# A minibinder against a RusA family endodeoxyribonuclease

The starting design, a 78-residue minibinder, laid its second helix and the following loop against a helix of its target, the RusA family crossover junction endodeoxyribonuclease of *Clostridioides mangenotii*.

Target sequence: MKVEFTIPGECVSKDRPRFNNGHARTTDKTRYFEQSIKYLYGKRHYFEGLIIVSIDIYSKKPKNPSYIRPTKKDIDNMVKAVLDGLNGKAFKDDRYICELHASKHYSNDPRVEVTIEDLI

Starting design: QIQELDFEIDGKTFRVKFPAPKKVAKRAKKLLNKRIKSGEIKTAESLLGHYLSFLVDEMPPEMKGIDLLKDLSIEPIN

Folding the sequences together gives this model.
């Protein structure tokens, strides 16, 4: 079984909360991002075995980028936010992910493209 | 308070309900209608995705504690 779906918008990462006034908004933003993934996934297939996951992250290009690919947010924190959104909705637990591919790119259409597939 | 926004895509009308300040609803309506007109949003699923992205980015603090899985709905009206 293979599911492909797109999450529109900028990917959120599980960054450390800011110490000051932004703390509550950062926590709420991550929680809402995860909830939005659950809502968008909807009635798609629920995977019950070992799975392969690909997460391709597309971020808006800044005016003068220092590199040809995004460097501002750590890819592991971005992947964690996406997987936490899928956890319990697309599969029981991310421990069943036996292969994980992740990438980040610039694009004029910010989004996250997710592929989930049975190992066998 | 519950806001209701109606969006027309390809001759079909979809109603979105969510608890939000009136200012948030006005911004969402303007932005999402612009994206419908430009062709960026062509389906109800795409509308839902763009609307959720807007809420994630623009959600004011007074909406803290809102459960999108319970409090947000999008339905066709015919």

Binder Leu48, Leu52 and Val56 covered a stretch of the target from Lys29 to Leu40, while the loop gathered around target Tyr32 and Tyr39. All structures and outcomes here reflect how a prediction model saw the interface, and none was measured in a laboratory. Each step altered the best binder so far, the parent.

## Step 1: Leu52→Gln + Leu68→Glu

Leu52 lay against target Ser36, Tyr39 and Leu40, and Leu68 against Tyr32. The variant was a far poorer predicted binder and could not be placed reliably. Polar groups probably suited this largely hydrophobic surface badly, though either substitution could have been responsible.

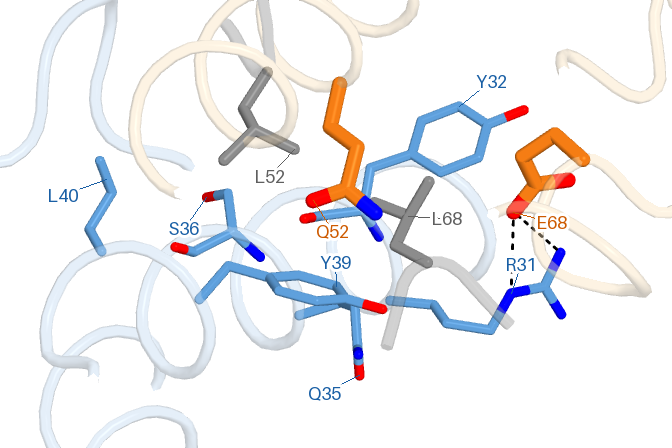
Leu52→Gln + Leu68→Glu near target Tyr32, Ser36, Tyr39 and Leu40, with old side chains gray, new ones orange and target residues blue. Here and below, any dashes link polar atoms that lie close in one sampled model; the text goes by what most predictions agree on, which may be fewer bonds.

## Step 2: Glu45→Val + Leu69→Arg

Glu45 formed a salt bridge with target Arg44, and Leu69 rested on Lys38 and Tyr39. This pair also gave a far poorer predicted binder, with no dependable placement. Valine could not keep the bridge, and arginine may have been repelled by the target's lysines.

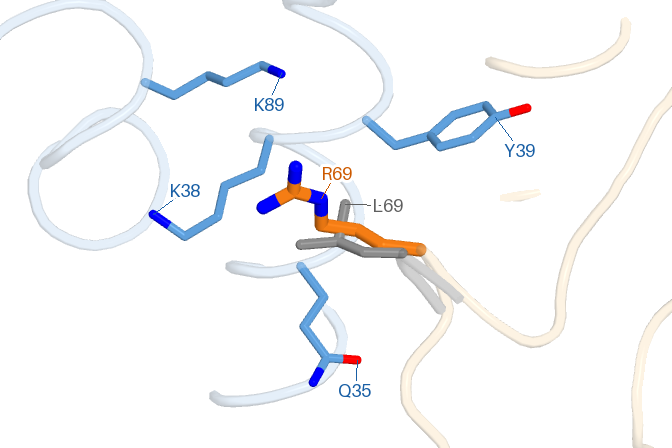
Leu69→Arg beside target Lys38, Tyr39 and Lys89.

## Step 3: Leu68→Glu + Leu69→Phe

These leucines touched target Tyr32 and the Lys38–Tyr39 pair, respectively. Predicted binding was about unchanged, and the parent stayed. Glu68 only grazed Gln35, while Phe69 spread across Gln35, Ser36 and Tyr39. That cast suspicion on Gln52 in step 1, unless the phenylalanine was compensating here.

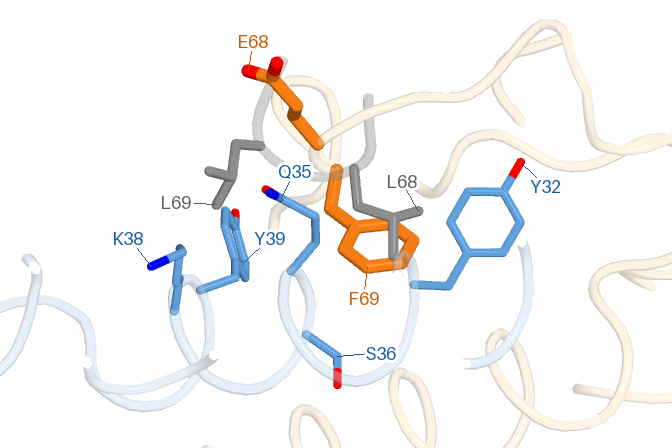
Leu68→Glu + Leu69→Phe with target Tyr32, Gln35, Ser36 and Tyr39.

## Step 4: Gly65→Ala

Gly65, in the loop, skimmed target Arg31 and Tyr32. The variant was neither a better nor a poorer predicted binder and was set aside. The new methyl met Tyr32, but binder Leu48 lost target Leu40, perhaps cancelling any gain.

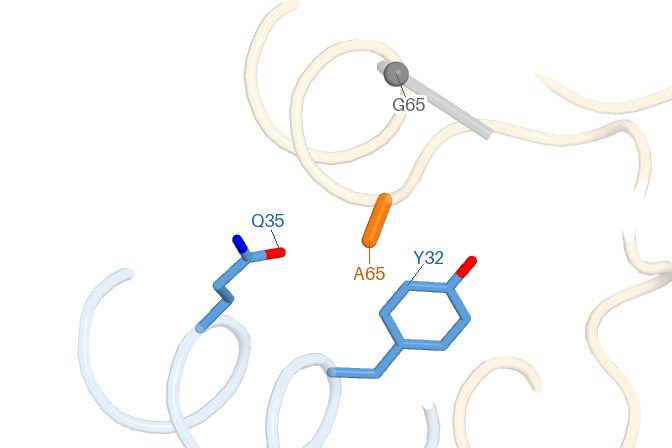
Gly65→Ala near target Tyr32 and Gln35, with the old binder laid onto the new pose.

## Step 5: Leu52→Lys + Leu69→Asp

Both leucines leaned on target Tyr39, with Leu52 also reaching Ser36 and Leu40, and Leu69 reaching Lys38. A far poorer predicted binder resulted, without a credible docking position. Burying a charge at position 52 was a plausible cause, although the aspartate could not be cleared.

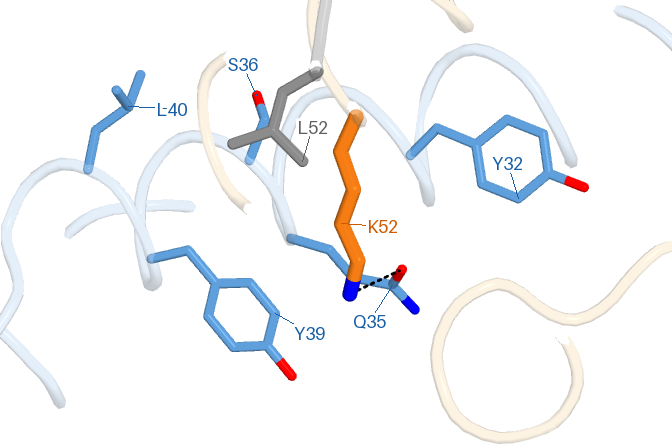
Leu52→Lys facing target Ser36, Tyr39 and Leu40.

## Step 6: Leu69→Glu

Leu69, against target Lys38 and Tyr39, was now replaced alone. This made a better predicted binder, which became the parent. Glu69 kept Tyr39 and formed a salt bridge with Lys89. Binder Gly65 gained a backbone hydrogen bond to Tyr32 and Leu68 reached Ser36, while Leu52 lost target Leu40. A long side chain with a polar tip seemed to suit this lysine-flanked site.

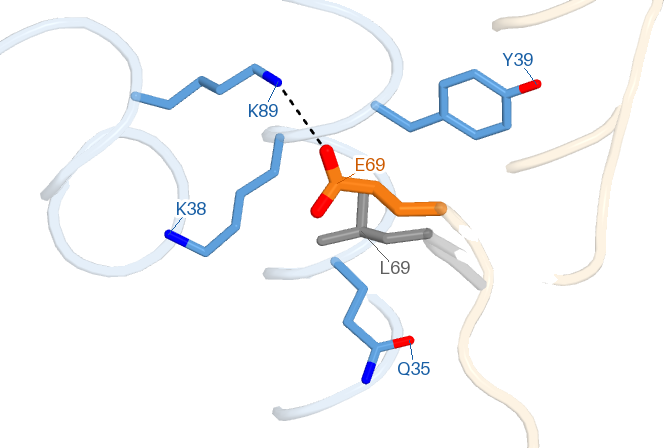
Leu69→Glu among target Lys38, Tyr39 and Lys89.

## Step 7: Leu55→Ile

Leu55, in the second helix, had no persistent contact with the target. The isoleucine variant was a poorer predicted binder. Ile55 made no lasting contact either, so the interface offered no explanation; β-branching may have disturbed the helix.

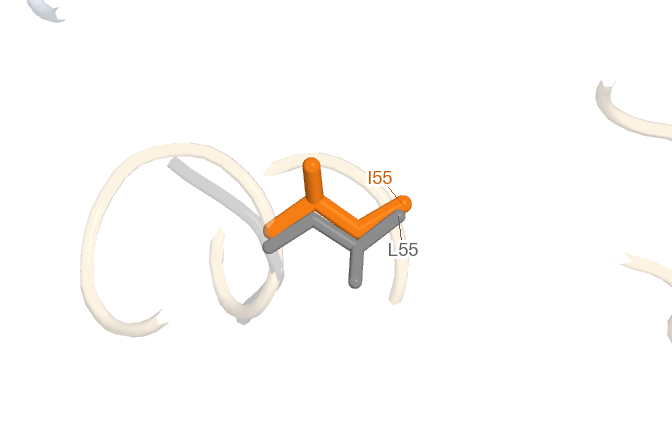
Leu55→Ile, with no target residue close enough to draw.

## Step 8: Asp67→Arg + Leu72→Ala

Asp67 brushed target Gln35, while Leu72 lay on Tyr39 and made a backbone hydrogen bond to it. Together the substitutions produced a poorer predicted binder. Arg67 remained peripheral, Ala72 kept only the hydrogen bond, and binder Glu69 lost its bridge to Lys89. Uncovering Tyr39 probably contributed.

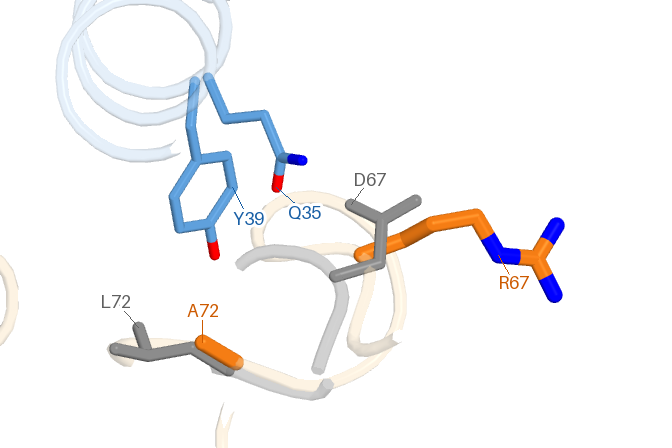
Asp67→Arg + Leu72→Ala by target Gln35 and Tyr39.

## Step 9: Leu68→Phe + Leu72→Ile

Leu68 now touched target Tyr32, Gln35 and Ser36, with a backbone hydrogen bond to Gln35, and Leu72 held Tyr39. The variant was a better predicted binder and was carried forward. Both new residues kept the same partners. They may have fitted the surface more snugly, but the contacts did not reveal which one helped.

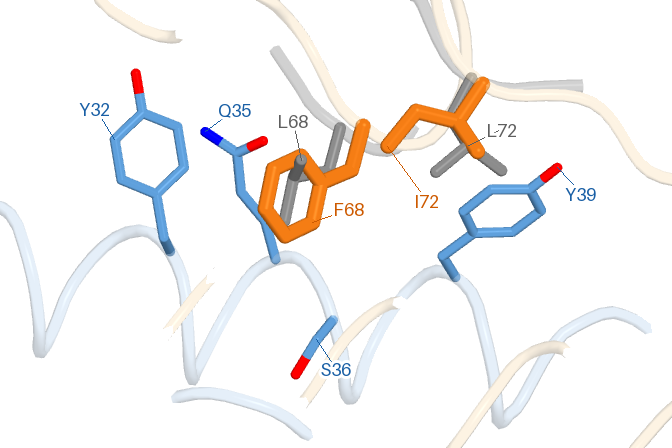
Leu68→Phe + Leu72→Ile against target Tyr32, Gln35, Ser36 and Tyr39.

## Step 10: Asp57→Tyr + Ile66→Thr

Asp57 had only glancing contact with target Lys29, as did Ile66 with Tyr32 and Gln35. The outcome was a far poorer predicted binder whose position was uncertain. Such light contacts did not explain it; tyrosine may have crowded the interface, or threonine loosened the loop.

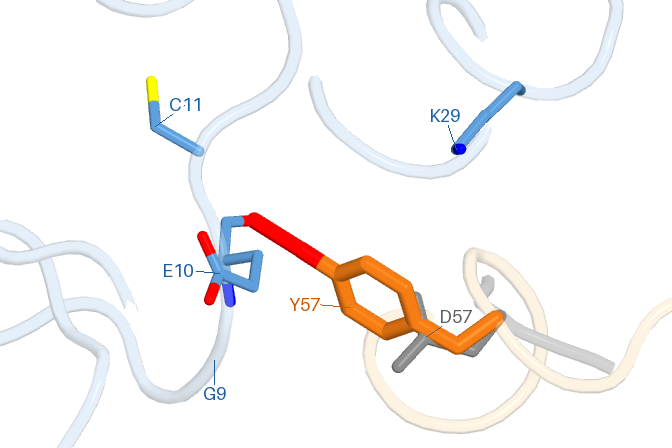
Asp57→Tyr near target Gly9, Glu10, Cys11 and Lys29.

## Step 11: Gly49→Ile

Gly49, in the second helix, just reached target Pro8 and Leu40. Isoleucine here made a far poorer predicted binder, and no convincing complex emerged. The glycine probably allowed a close approach that a bulky side chain obstructed.

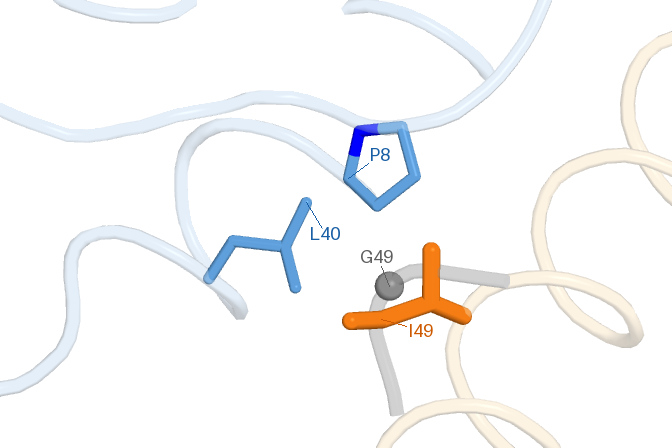
Gly49→Ile opposite target Pro8 and Leu40.

## Step 12: Glu40→Gln + Glu45→Tyr

Binder Glu40 sat near the like charge of target Asp109, and Glu45 paired with Arg44. The double substitution yielded a better predicted binder, the next parent. Gln40 hydrogen-bonded to Asp109, while Tyr45 bonded to the backbone of Thr6 and lay on target Leu40. Relieved repulsion, the new ring contacts or both presumably outweighed the lost salt bridge.

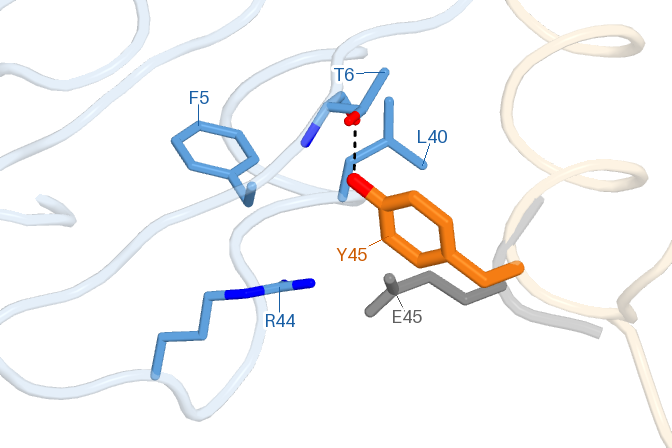
Glu45→Tyr with target Phe5, Thr6, Leu40 and Arg44.

## Step 13: Lys64→Arg + Glu69→Lys

Lys64 skirted target Asp28 and Tyr32; Glu69 contacted Lys38 and Tyr39 and bridged to Lys89. This variant was a far poorer predicted binder. Arg64 gained a salt bridge with Asp28, but Lys69 kept only faint contact with Tyr39, and binder Met63 stopped resting on Tyr32. Repulsion from the target's lysines was the likeliest cause, consistent with step 2.

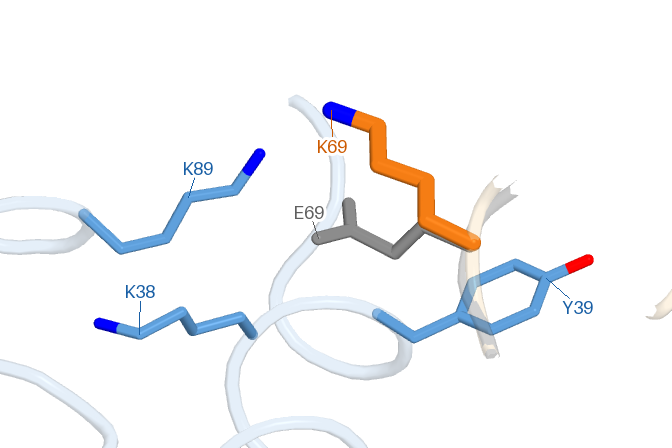
Glu69→Lys beside target Lys38, Tyr39 and Lys89.

## Step 14: Leu52→Ile + Val56→Gln

Leu52 sat on target Ser36, Tyr39 and Leu40, and Val56 on Lys29, Tyr32 and Phe33. Changing both left a far poorer predicted binder. Its pose shifted, with Ile52 leaving Leu40 for Tyr32 and Gln35, and Gln56 adding hydrogen bonds to Glu10 and Lys29. Despite other new contacts, binder Gln40 and Tyr45 lost their previous partners, suggesting that the helix had been unseated.

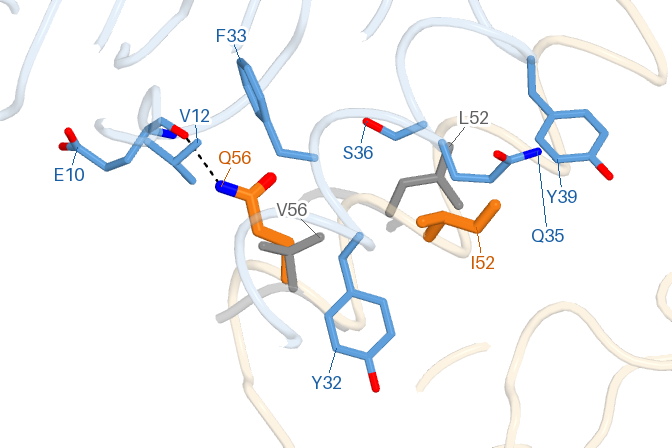
Leu52→Ile + Val56→Gln near target Glu10, Tyr32, Phe33, Ser36 and Tyr39.

## Step 15: Tyr45→Val

Tyr45 bonded to the target's Thr6 backbone and covered Leu40. With valine, the design was a far poorer predicted binder. Val45 scarcely reached Leu40 or Arg44. It apparently lacked the length and polar end that glutamate and tyrosine had offered, which may also have mattered in step 2.

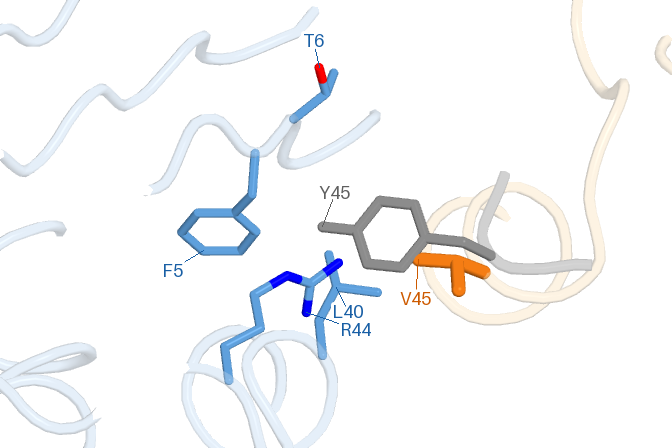
Tyr45→Val near target Thr6, Leu40 and Arg44.

## Step 16: Ala20→Gly + Tyr51→Phe

Neither Ala20, in a loop, nor Tyr51, in the second helix, touched the target consistently. The pair gave a better predicted binder and was kept. The new residues also stayed clear of the target, while Gln40 lost its bond to Asp109 and Met63 its packing against Tyr32. The contacts did not account for the gain, which may have arisen within the binder's fold.

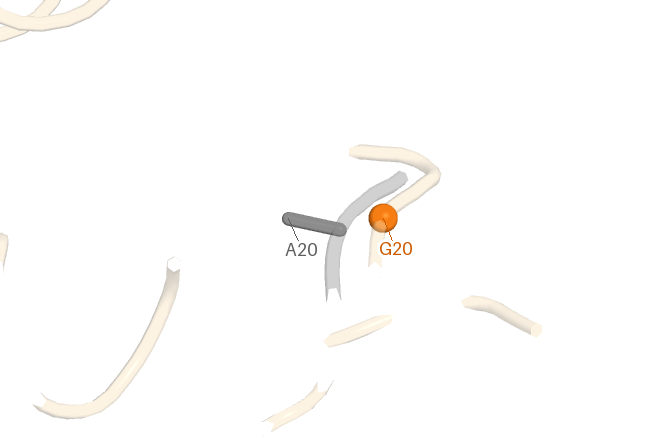
Ala20→Gly, with no target residue near enough to draw.

## Step 17: Tyr45→His + Asp67→Asn

Tyr45 engaged target Thr6 and Leu40, and Asp67 grazed Gln35. The variant was a comparable predicted binder, so the parent stood. His45 reproduced the tyrosine's contacts and added a hydrogen bond to Arg44, while Asn67 stayed marginal. Either polar ring appeared to serve.

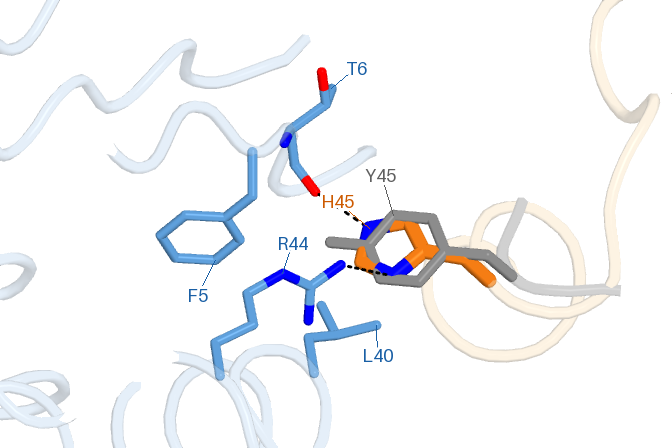
Tyr45→His with target Thr6, Leu40 and Arg44.

## Step 18: Glu69→Gln

Glu69 lay along target Lys38 and Tyr39 and paired with Lys89. Removing its charge left predicted binding much the same, and glutamate was retained. Gln69 kept the packing without the salt bridge, implying that the negative charge was dispensable.

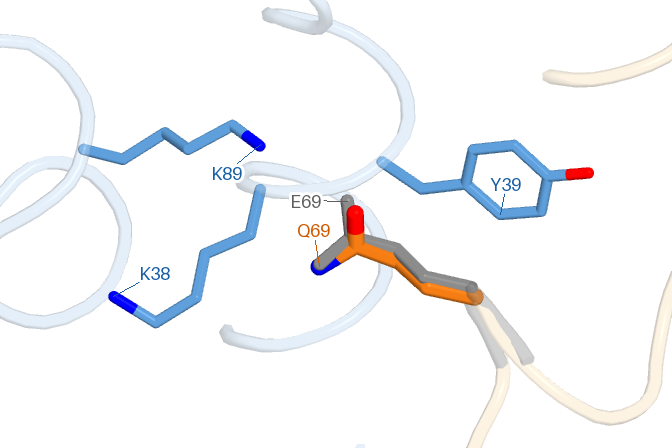
Glu69→Gln among target Lys38, Tyr39 and Lys89.

## Step 19: Asp57→Glu

Asp57 made only light contact with target Lys29. The longer acid gave an equally good predicted binder and was not adopted. Glu57 formed a salt bridge with Lys29, but a pairing at the edge probably gained little over solvation by water.

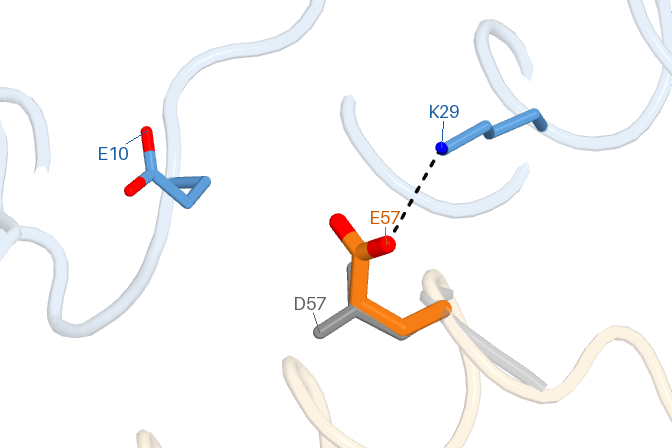
Asp57→Glu near target Glu10 and Lys29.

## The final design

The best design came from step 16 and carried Ala20→Gly + Glu40→Gln + Glu45→Tyr + Tyr51→Phe + Leu68→Phe + Leu69→Glu + Leu72→Ile. It was a far better predicted binder than the start, with a confidently modelled interface.

Final sequence: QIQELDFEIDGKTFRVKFPGPKKVAKRAKKLLNKRIKSGQIKTAYSLLGHFLSFLVDEMPPEMKGIDFEKDISIEPIN

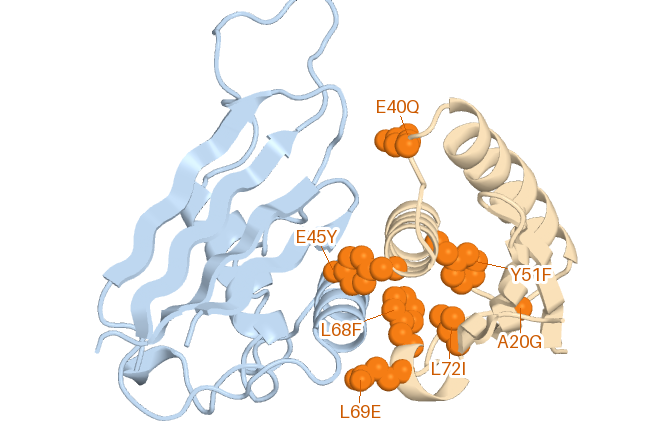
The final complex, with the target pale blue, the binder pale orange and side chains that differ from the start as orange spheres.

## What this target wants

The predictions favored hydrophobic cover for the target helix bearing Tyr32 and Tyr39. Binder Leu48, Leu52 and Val56 supplied it from the helix, and Met59, Phe68 and Ile72 from the loop, aided by backbone hydrogen bonds from residues 63, 68 and 72. Binder His50 rested on target Pro8.

At binder position 45, they favored a ring able to hydrogen-bond to the target's Thr6 backbone, either tyrosine or histidine. Position 69 did best with glutamate or glutamine, and position 49 with its original glycine.

They disfavored valine at 45, and isoleucine at 49 or 55. On the evidence of paired substitutions only, they also argued against replacing Leu52 or Val56, trimming residue 72 to alanine, or putting a positive charge at 69. Extra salt bridges at the rim brought no clear predicted benefit.